The target is an anti-sigma factor antagonist from a Bacillota bacterium.

Target sequence: MKIDVRVIGRVLVVDILGELDLNTAPSFRDVVEEQLDANPDINDILLVMRYVTFIDSSGLGVILGRYKRLRPHGGNVIVAAPSPQARKALELSGLAGIIPICDTEDEAWAKAVGV

Starting nanobody, numbered sequentially along the chain: EVQLVESGGGLVRAGGSLRLSCAASLRTFSNTITVMGWFRQDPGKEREFVAAILWSGGETSYPDSVKGRFTISKDNARNAVYLQMNNLKPEDTAVYYCAVAVIDRSRNENLNYWGQGTQVTVSS

All structures and outcomes here are computed rather than measured, with each effect drawn from a comparison of predicted interfaces.

The first variant changes A to F at position 99, in CDR3 of the binder. With this replacement, the predicted hold on the target loosens greatly relative to the parent, meaning the best design so far, here the starting nanobody. A99 rests its methyl group against L92 in a target helix, whereas the F99 variant has no reliable placement on the target. The likely reason is that a phenyl ring needs far more room than this contact offers. A99 stays.

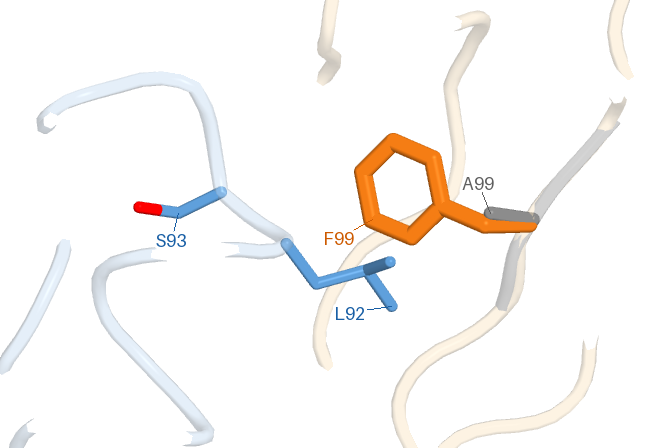
A to F at position 99, overlaid on the parent's pose, with the old side chain in gray, the new one in orange and target residues L92 and S93 in blue. Only one of the repeated predictions is pictured each time, with dashes for its possible hydrogen bonds; the text counts only contacts that most of the models share.

The next variant changes L to D at position 54, in CDR2. One would expect it to bind much more weakly than the parent. L54 makes a hydrophobic contact with target L60, and with aspartate the complex cannot be modelled with confidence. Burying a carboxylate against leucine would strip away its water without supplying a polar partner, which may explain the loss. The replacement is dropped.

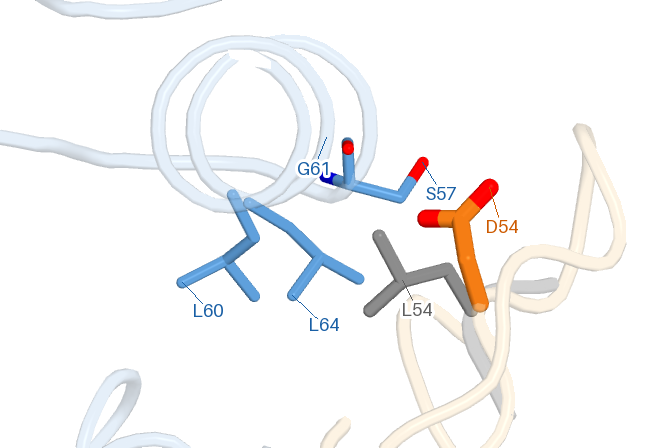
L to D at position 54, overlaid on the parent's pose, with target S57, L60, G61 and L64.

A binder carrying E to M at position 109, in CDR3, is predicted to fall far short of the parent. E109 only grazes target F54 and Q85, yet the methionine variant finds no dependable binding arrangement. Such light contacts do not explain so large an effect, and E109 is retained.

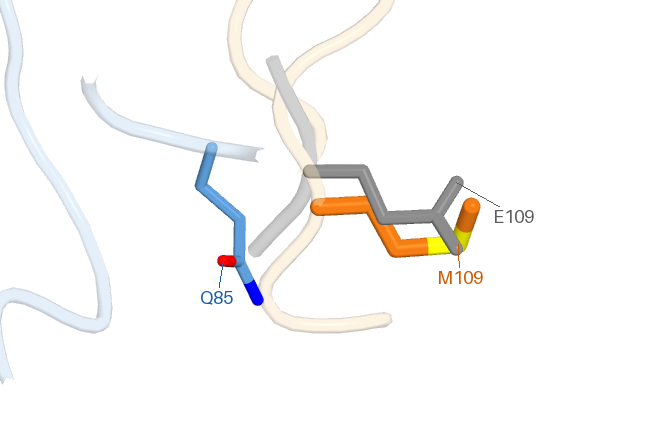
E to M at position 109, with target Q85.

Change N to L at position 110, also in CDR3, and the modelled binder engages the target much less readily. The amide of N110 forms a hydrogen bond to the backbone of target I55. Leucine is similar in size but its side chain cannot make that bond, a plausible reason why the variant's position on the target becomes uncertain. The parent stands.

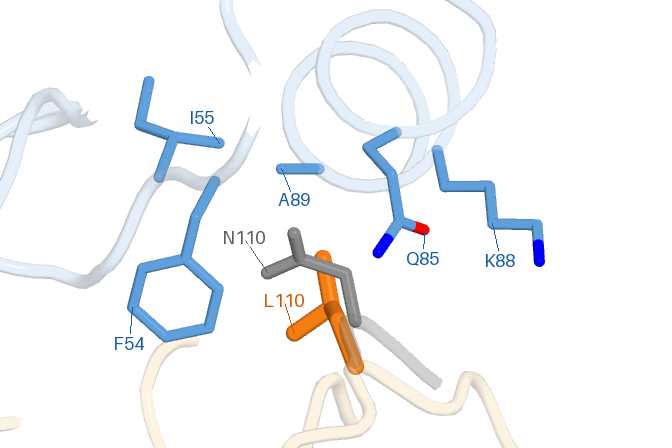
N to L at position 110, overlaid on the parent's pose, with target F54, I55, Q85, K88 and A89.

With W to N at position 55, in CDR2, the computed grip on the target loosens. W55 makes only glancing contact with target S57, and the variant yields no trustworthy structure of the complex. The large ring might help shape its own loop, but the contacts alone leave the result unexplained. W55 is kept.

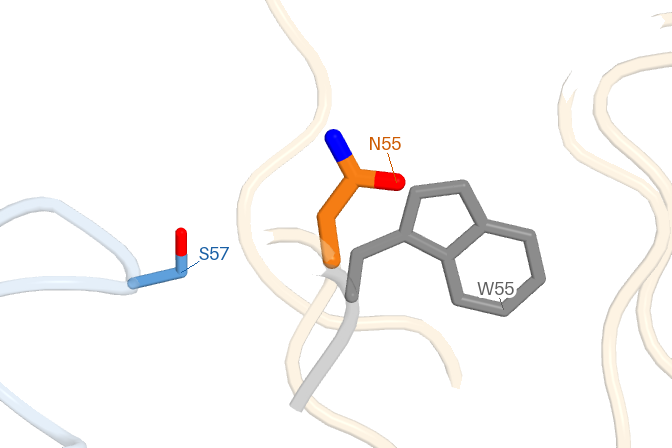
W to N at position 55, with target S57.

The variant with N to Y at position 110 is expected to bind far more weakly than the parent. No convincing complex emerges to replace the one in which N110 bonds to the backbone of target I55. Tyrosine can form hydrogen bonds, but its hydroxyl lies at the end of a long, rigid ring and probably cannot sit where the short amide does. It is not carried forward.

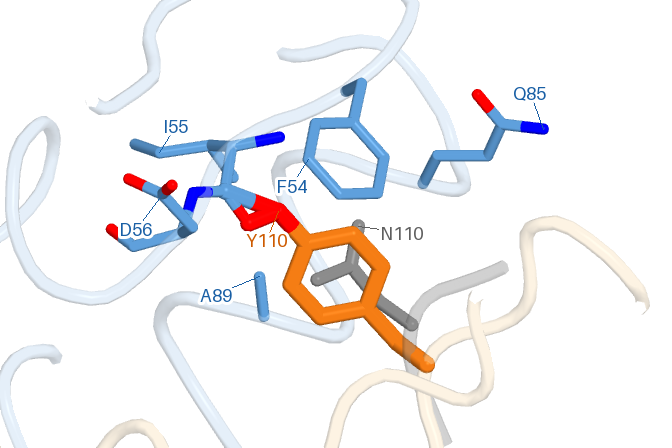
N to Y at position 110, with target F54, I55, D56, Q85 and A89.

Carrying A to F at position 101, in CDR3, the binder greatly underperforms the parent in predicted binding. Like A99, A101 lies against target L92, and again the phenylalanine variant cannot be placed reliably. The binder's framework residues F39 and W114 touch the same leucine. This suggests that the two alanines leave a hollow for it, which a larger side chain would fill. A101 remains.

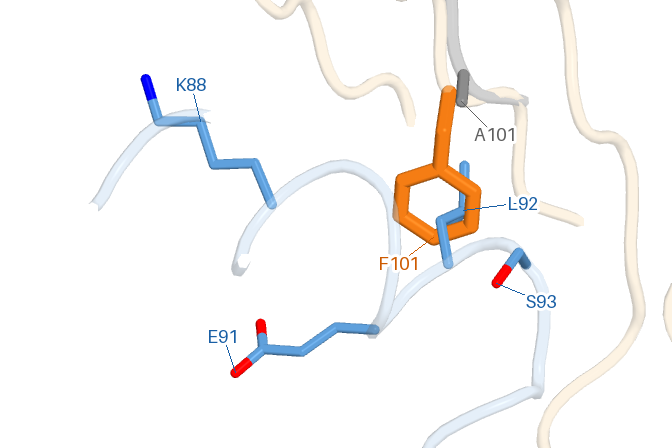
A to F at position 101, overlaid on the parent's pose, with target K88, E91, L92 and S93.

After a change of N to D at position 112, in CDR3, the binder is predicted to bind less readily. N112 hydrogen bonds to the backbone of target K88 and leans on target L92, while the contacts of D112 are uncertain. Aspartate keeps the shape of asparagine but adds a charge and lacks its hydrogen bond donor. If the partner is a backbone carbonyl, both differences would count against it. The parent keeps N112.

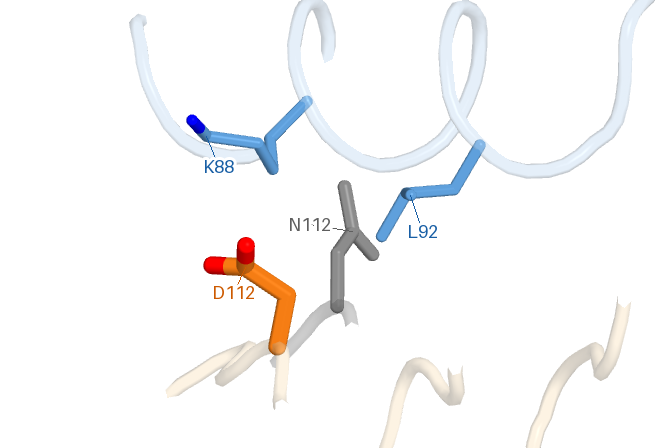
N to D at position 112, with target K88 and L92.

With N to D at position 110, the modelled hold on the target weakens sharply. The variant has no well-defined binding mode in which to look for the bond to target I55. Since leucine, tyrosine and aspartate all fare badly here, the position appears to need a side chain that is at once compact, neutral and able to hydrogen bond. N110 stays.

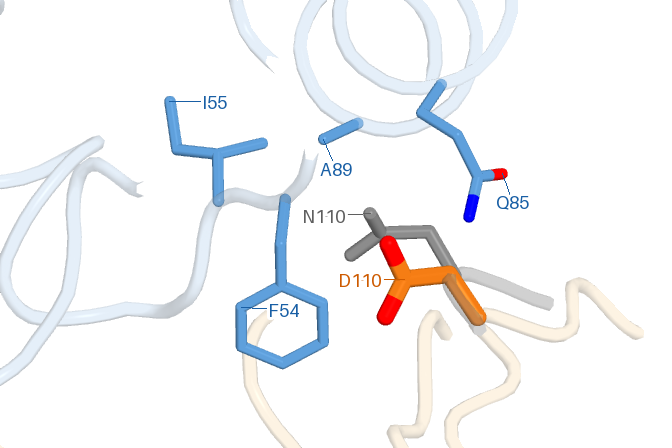
N to D at position 110, overlaid on the parent's pose, with target F54, I55, Q85 and A89.

One would expect the variant with L to R at position 54 to bind much more weakly than the parent. The contact between L54 and target L60 gives way to a complex too uncertain to interpret. A positive charge thus fails as the negative one does, which points to a need for nonpolar packing, and arginine's length may add crowding. The replacement is set aside.

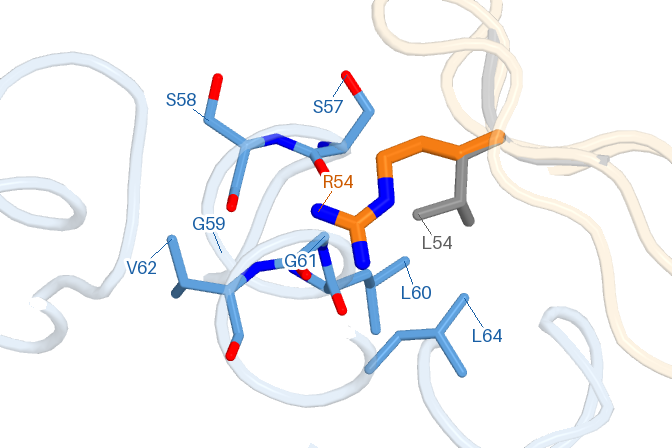
L to R at position 54, overlaid on the parent's pose, with target residues including S57, L60, G61 and L64.

The binder carrying L to N at position 54 trails the parent by a wide margin in computed binding. It too lacks a credible placement on the target. Asparagine is uncharged and close to leucine in size, so charge and length cannot be the whole problem at this position. The simplest reading is that target L60 needs a hydrophobic neighbour, and L54 is retained.

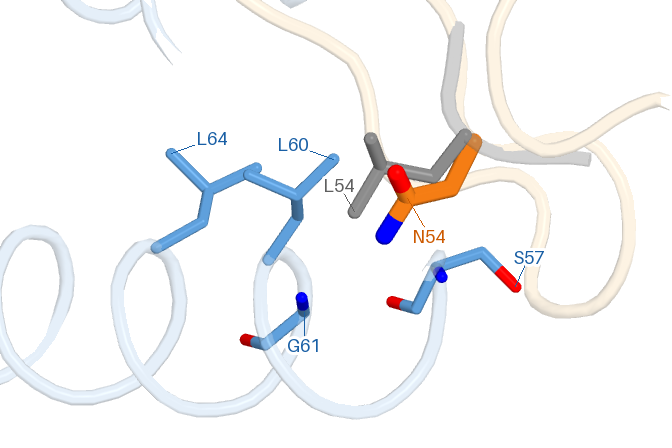
L to N at position 54, overlaid on the parent's pose, with target S57, L60, G61 and L64.

Change I to R at position 103, in CDR3, and the binder is expected to engage the target less readily. I103 lies against target F54 and D56. Arginine could in principle pair with that aspartate, but no reliable structure supports such a pairing. Giving up a compact hydrophobic group beside target F54 may be the greater cost. The parent is unchanged.

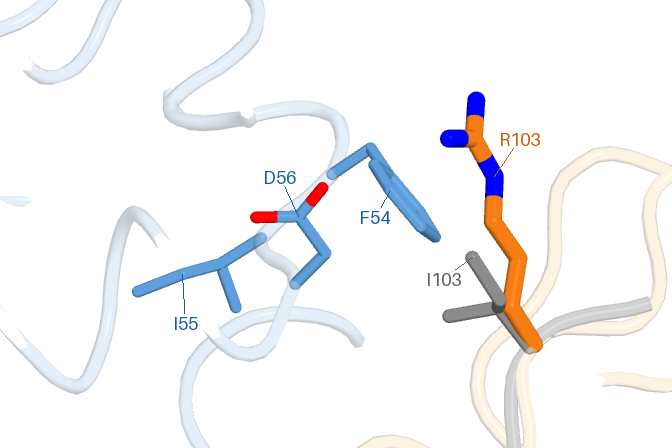
I to R at position 103, with target F54, I55 and D56.

With S to L at position 61, in CDR2, the predicted hold on the target tightens greatly. The small, polar serine only brushes target L64, S93 and I98, whereas leucine settles against target L95. It probably fills space over a hydrophobic patch that serine leaves poorly covered. Other binder residues gain contacts as well: F49 meets target S93, the backbone of S56 hydrogen bonds to target S57, and N110 touches target F54. This variant becomes the parent.

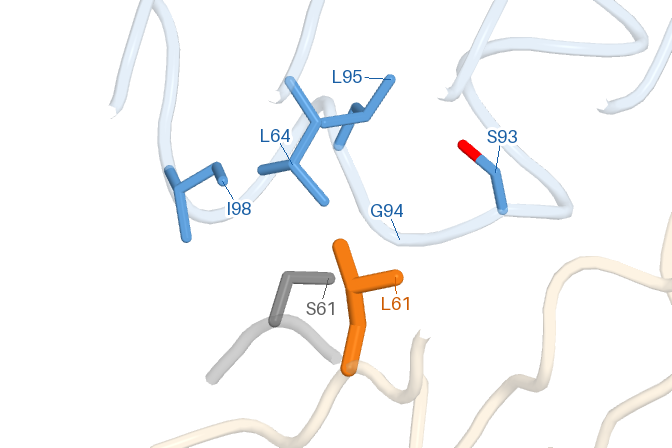
S to L at position 61, with target L64, S93, G94, L95 and I98.

On this new parent, N to L at position 110 is expected to make binding far weaker. Here N110 nestles against target F54, I55 and Q85, bonding to the I55 backbone through its side chain and to Q85 through its own backbone. With leucine, the arrangement of the complex is again in doubt. The gain at position 61 apparently cannot make up for losing this polar anchor, so N110 is kept.

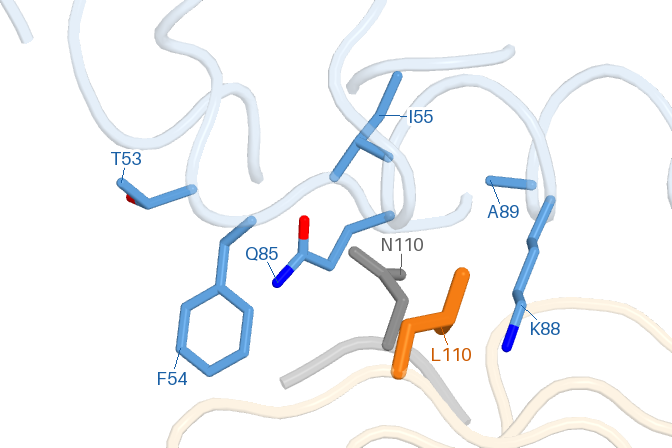
N to L at position 110, with target T53, F54, I55, Q85, K88 and A89.

A binder carrying A to T at position 52, in CDR2, outperforms the parent in predicted binding. Alanine simply touches target S93, while threonine keeps that contact and adds a hydrogen bond to the S93 backbone. A modest increase in size seems to bring a hydroxyl within reach of a partner. Elsewhere, the backbones of binder T34 and W55 gain hydrogen bonds to target S57, binder F49 trades its contact with target S93 for one with G97, and binder N110 no longer packs against target Q85. T52 joins L61 in the parent.

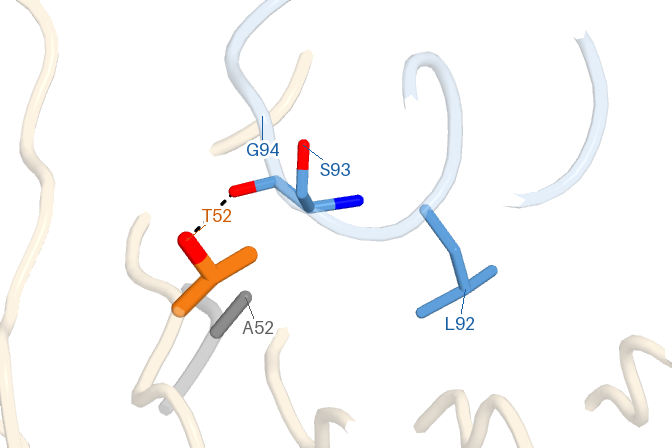
A to T at position 52, with target L92, S93 and G94.

After a change of I to L at position 103, the modelled binder engages the target more readily. Isoleucine touches target F54 and D56, and leucine only F54. The two side chains are isomers that differ in where they branch, so leucine may fit the aromatic ring more comfortably while keeping clear of the charged aspartate, though the contacts do not establish this. L103 is carried forward into the parent.

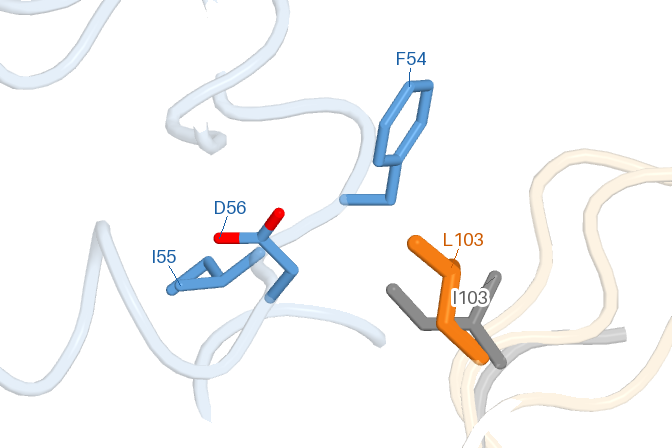
I to L at position 103, with target F54, I55 and D56.

With L to F at position 103, the computed grip on the target loosens greatly. Phenylalanine still lies against target F54, but other binder residues lose ground: T34 no longer packs against target S57, R105 loses its salt bridge with target D21, and N108 parts from target F54. The larger ring seems to keep its own contact at the expense of those around it. Hydrophobicity alone is evidently not enough here, and L103 stays.

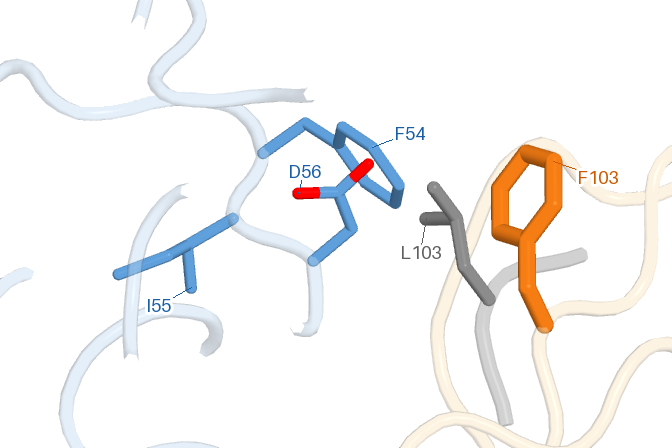
L to F at position 103, with target F54, I55 and D56.

One would expect L to R at position 54, made now in the current parent, to weaken binding greatly. L54 still rests on target L60, and arginine once more leaves the binder without a dependable placement. The replacements gathered elsewhere do not appear to relax the need for a nonpolar side chain here. L54 is retained.

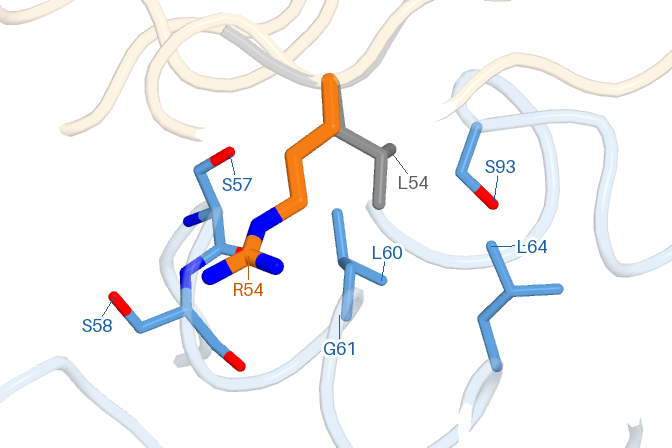
L to R at position 54, overlaid on the parent's pose, with target S57, S58, L60, G61, L64 and S93.

The best design overall combines S to L at position 61, A to T at position 52 and I to L at position 103. It is predicted to bind far better than the starting nanobody, and its interface is modelled with confidence.

Final sequence: EVQLVESGGGLVRAGGSLRLSCAASLRTFSNTITVMGWFRQDPGKEREFVATILWSGGETLYPDSVKGRFTISKDNARNAVYLQMNNLKPEDTAVYYCAVAVLDRSRNENLNYWGQGTQVTVSS

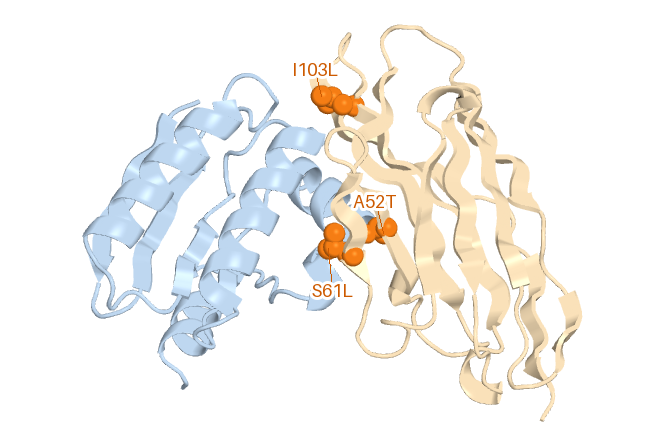
The whole final complex, with the target in pale blue, the binder in pale orange and the side chains that differ from the start as orange spheres.

The predictions favor a binder that covers this target's hydrophobic residues with side chains of closely matched size. Leucine suits position 54, against target L60, and position 61, against target G94, L95 and I98. It also suits position 103, against target F54, where it is compatible with the salt bridge from binder R105 to target D21. Target L92 is best received by small alanines at binder positions 99 and 101, together with the aromatic F39 and W114.

Around this packing, the predictions favor short, neutral polar side chains that bond to the target's backbone: binder T52 to S93, N110 to I55 and N112 to K88. Binder T34, W55 and S56 add hydrogen bonds from their own backbones to target S57. The changes to avoid are polar or charged residues at position 54, phenylalanine at 99, 101 or 103, arginine at 103, and loss of the amide at 110 or 112. Binder W55 and E109 are also best kept, since replacing either lowers predicted binding despite their light contacts in the starting design.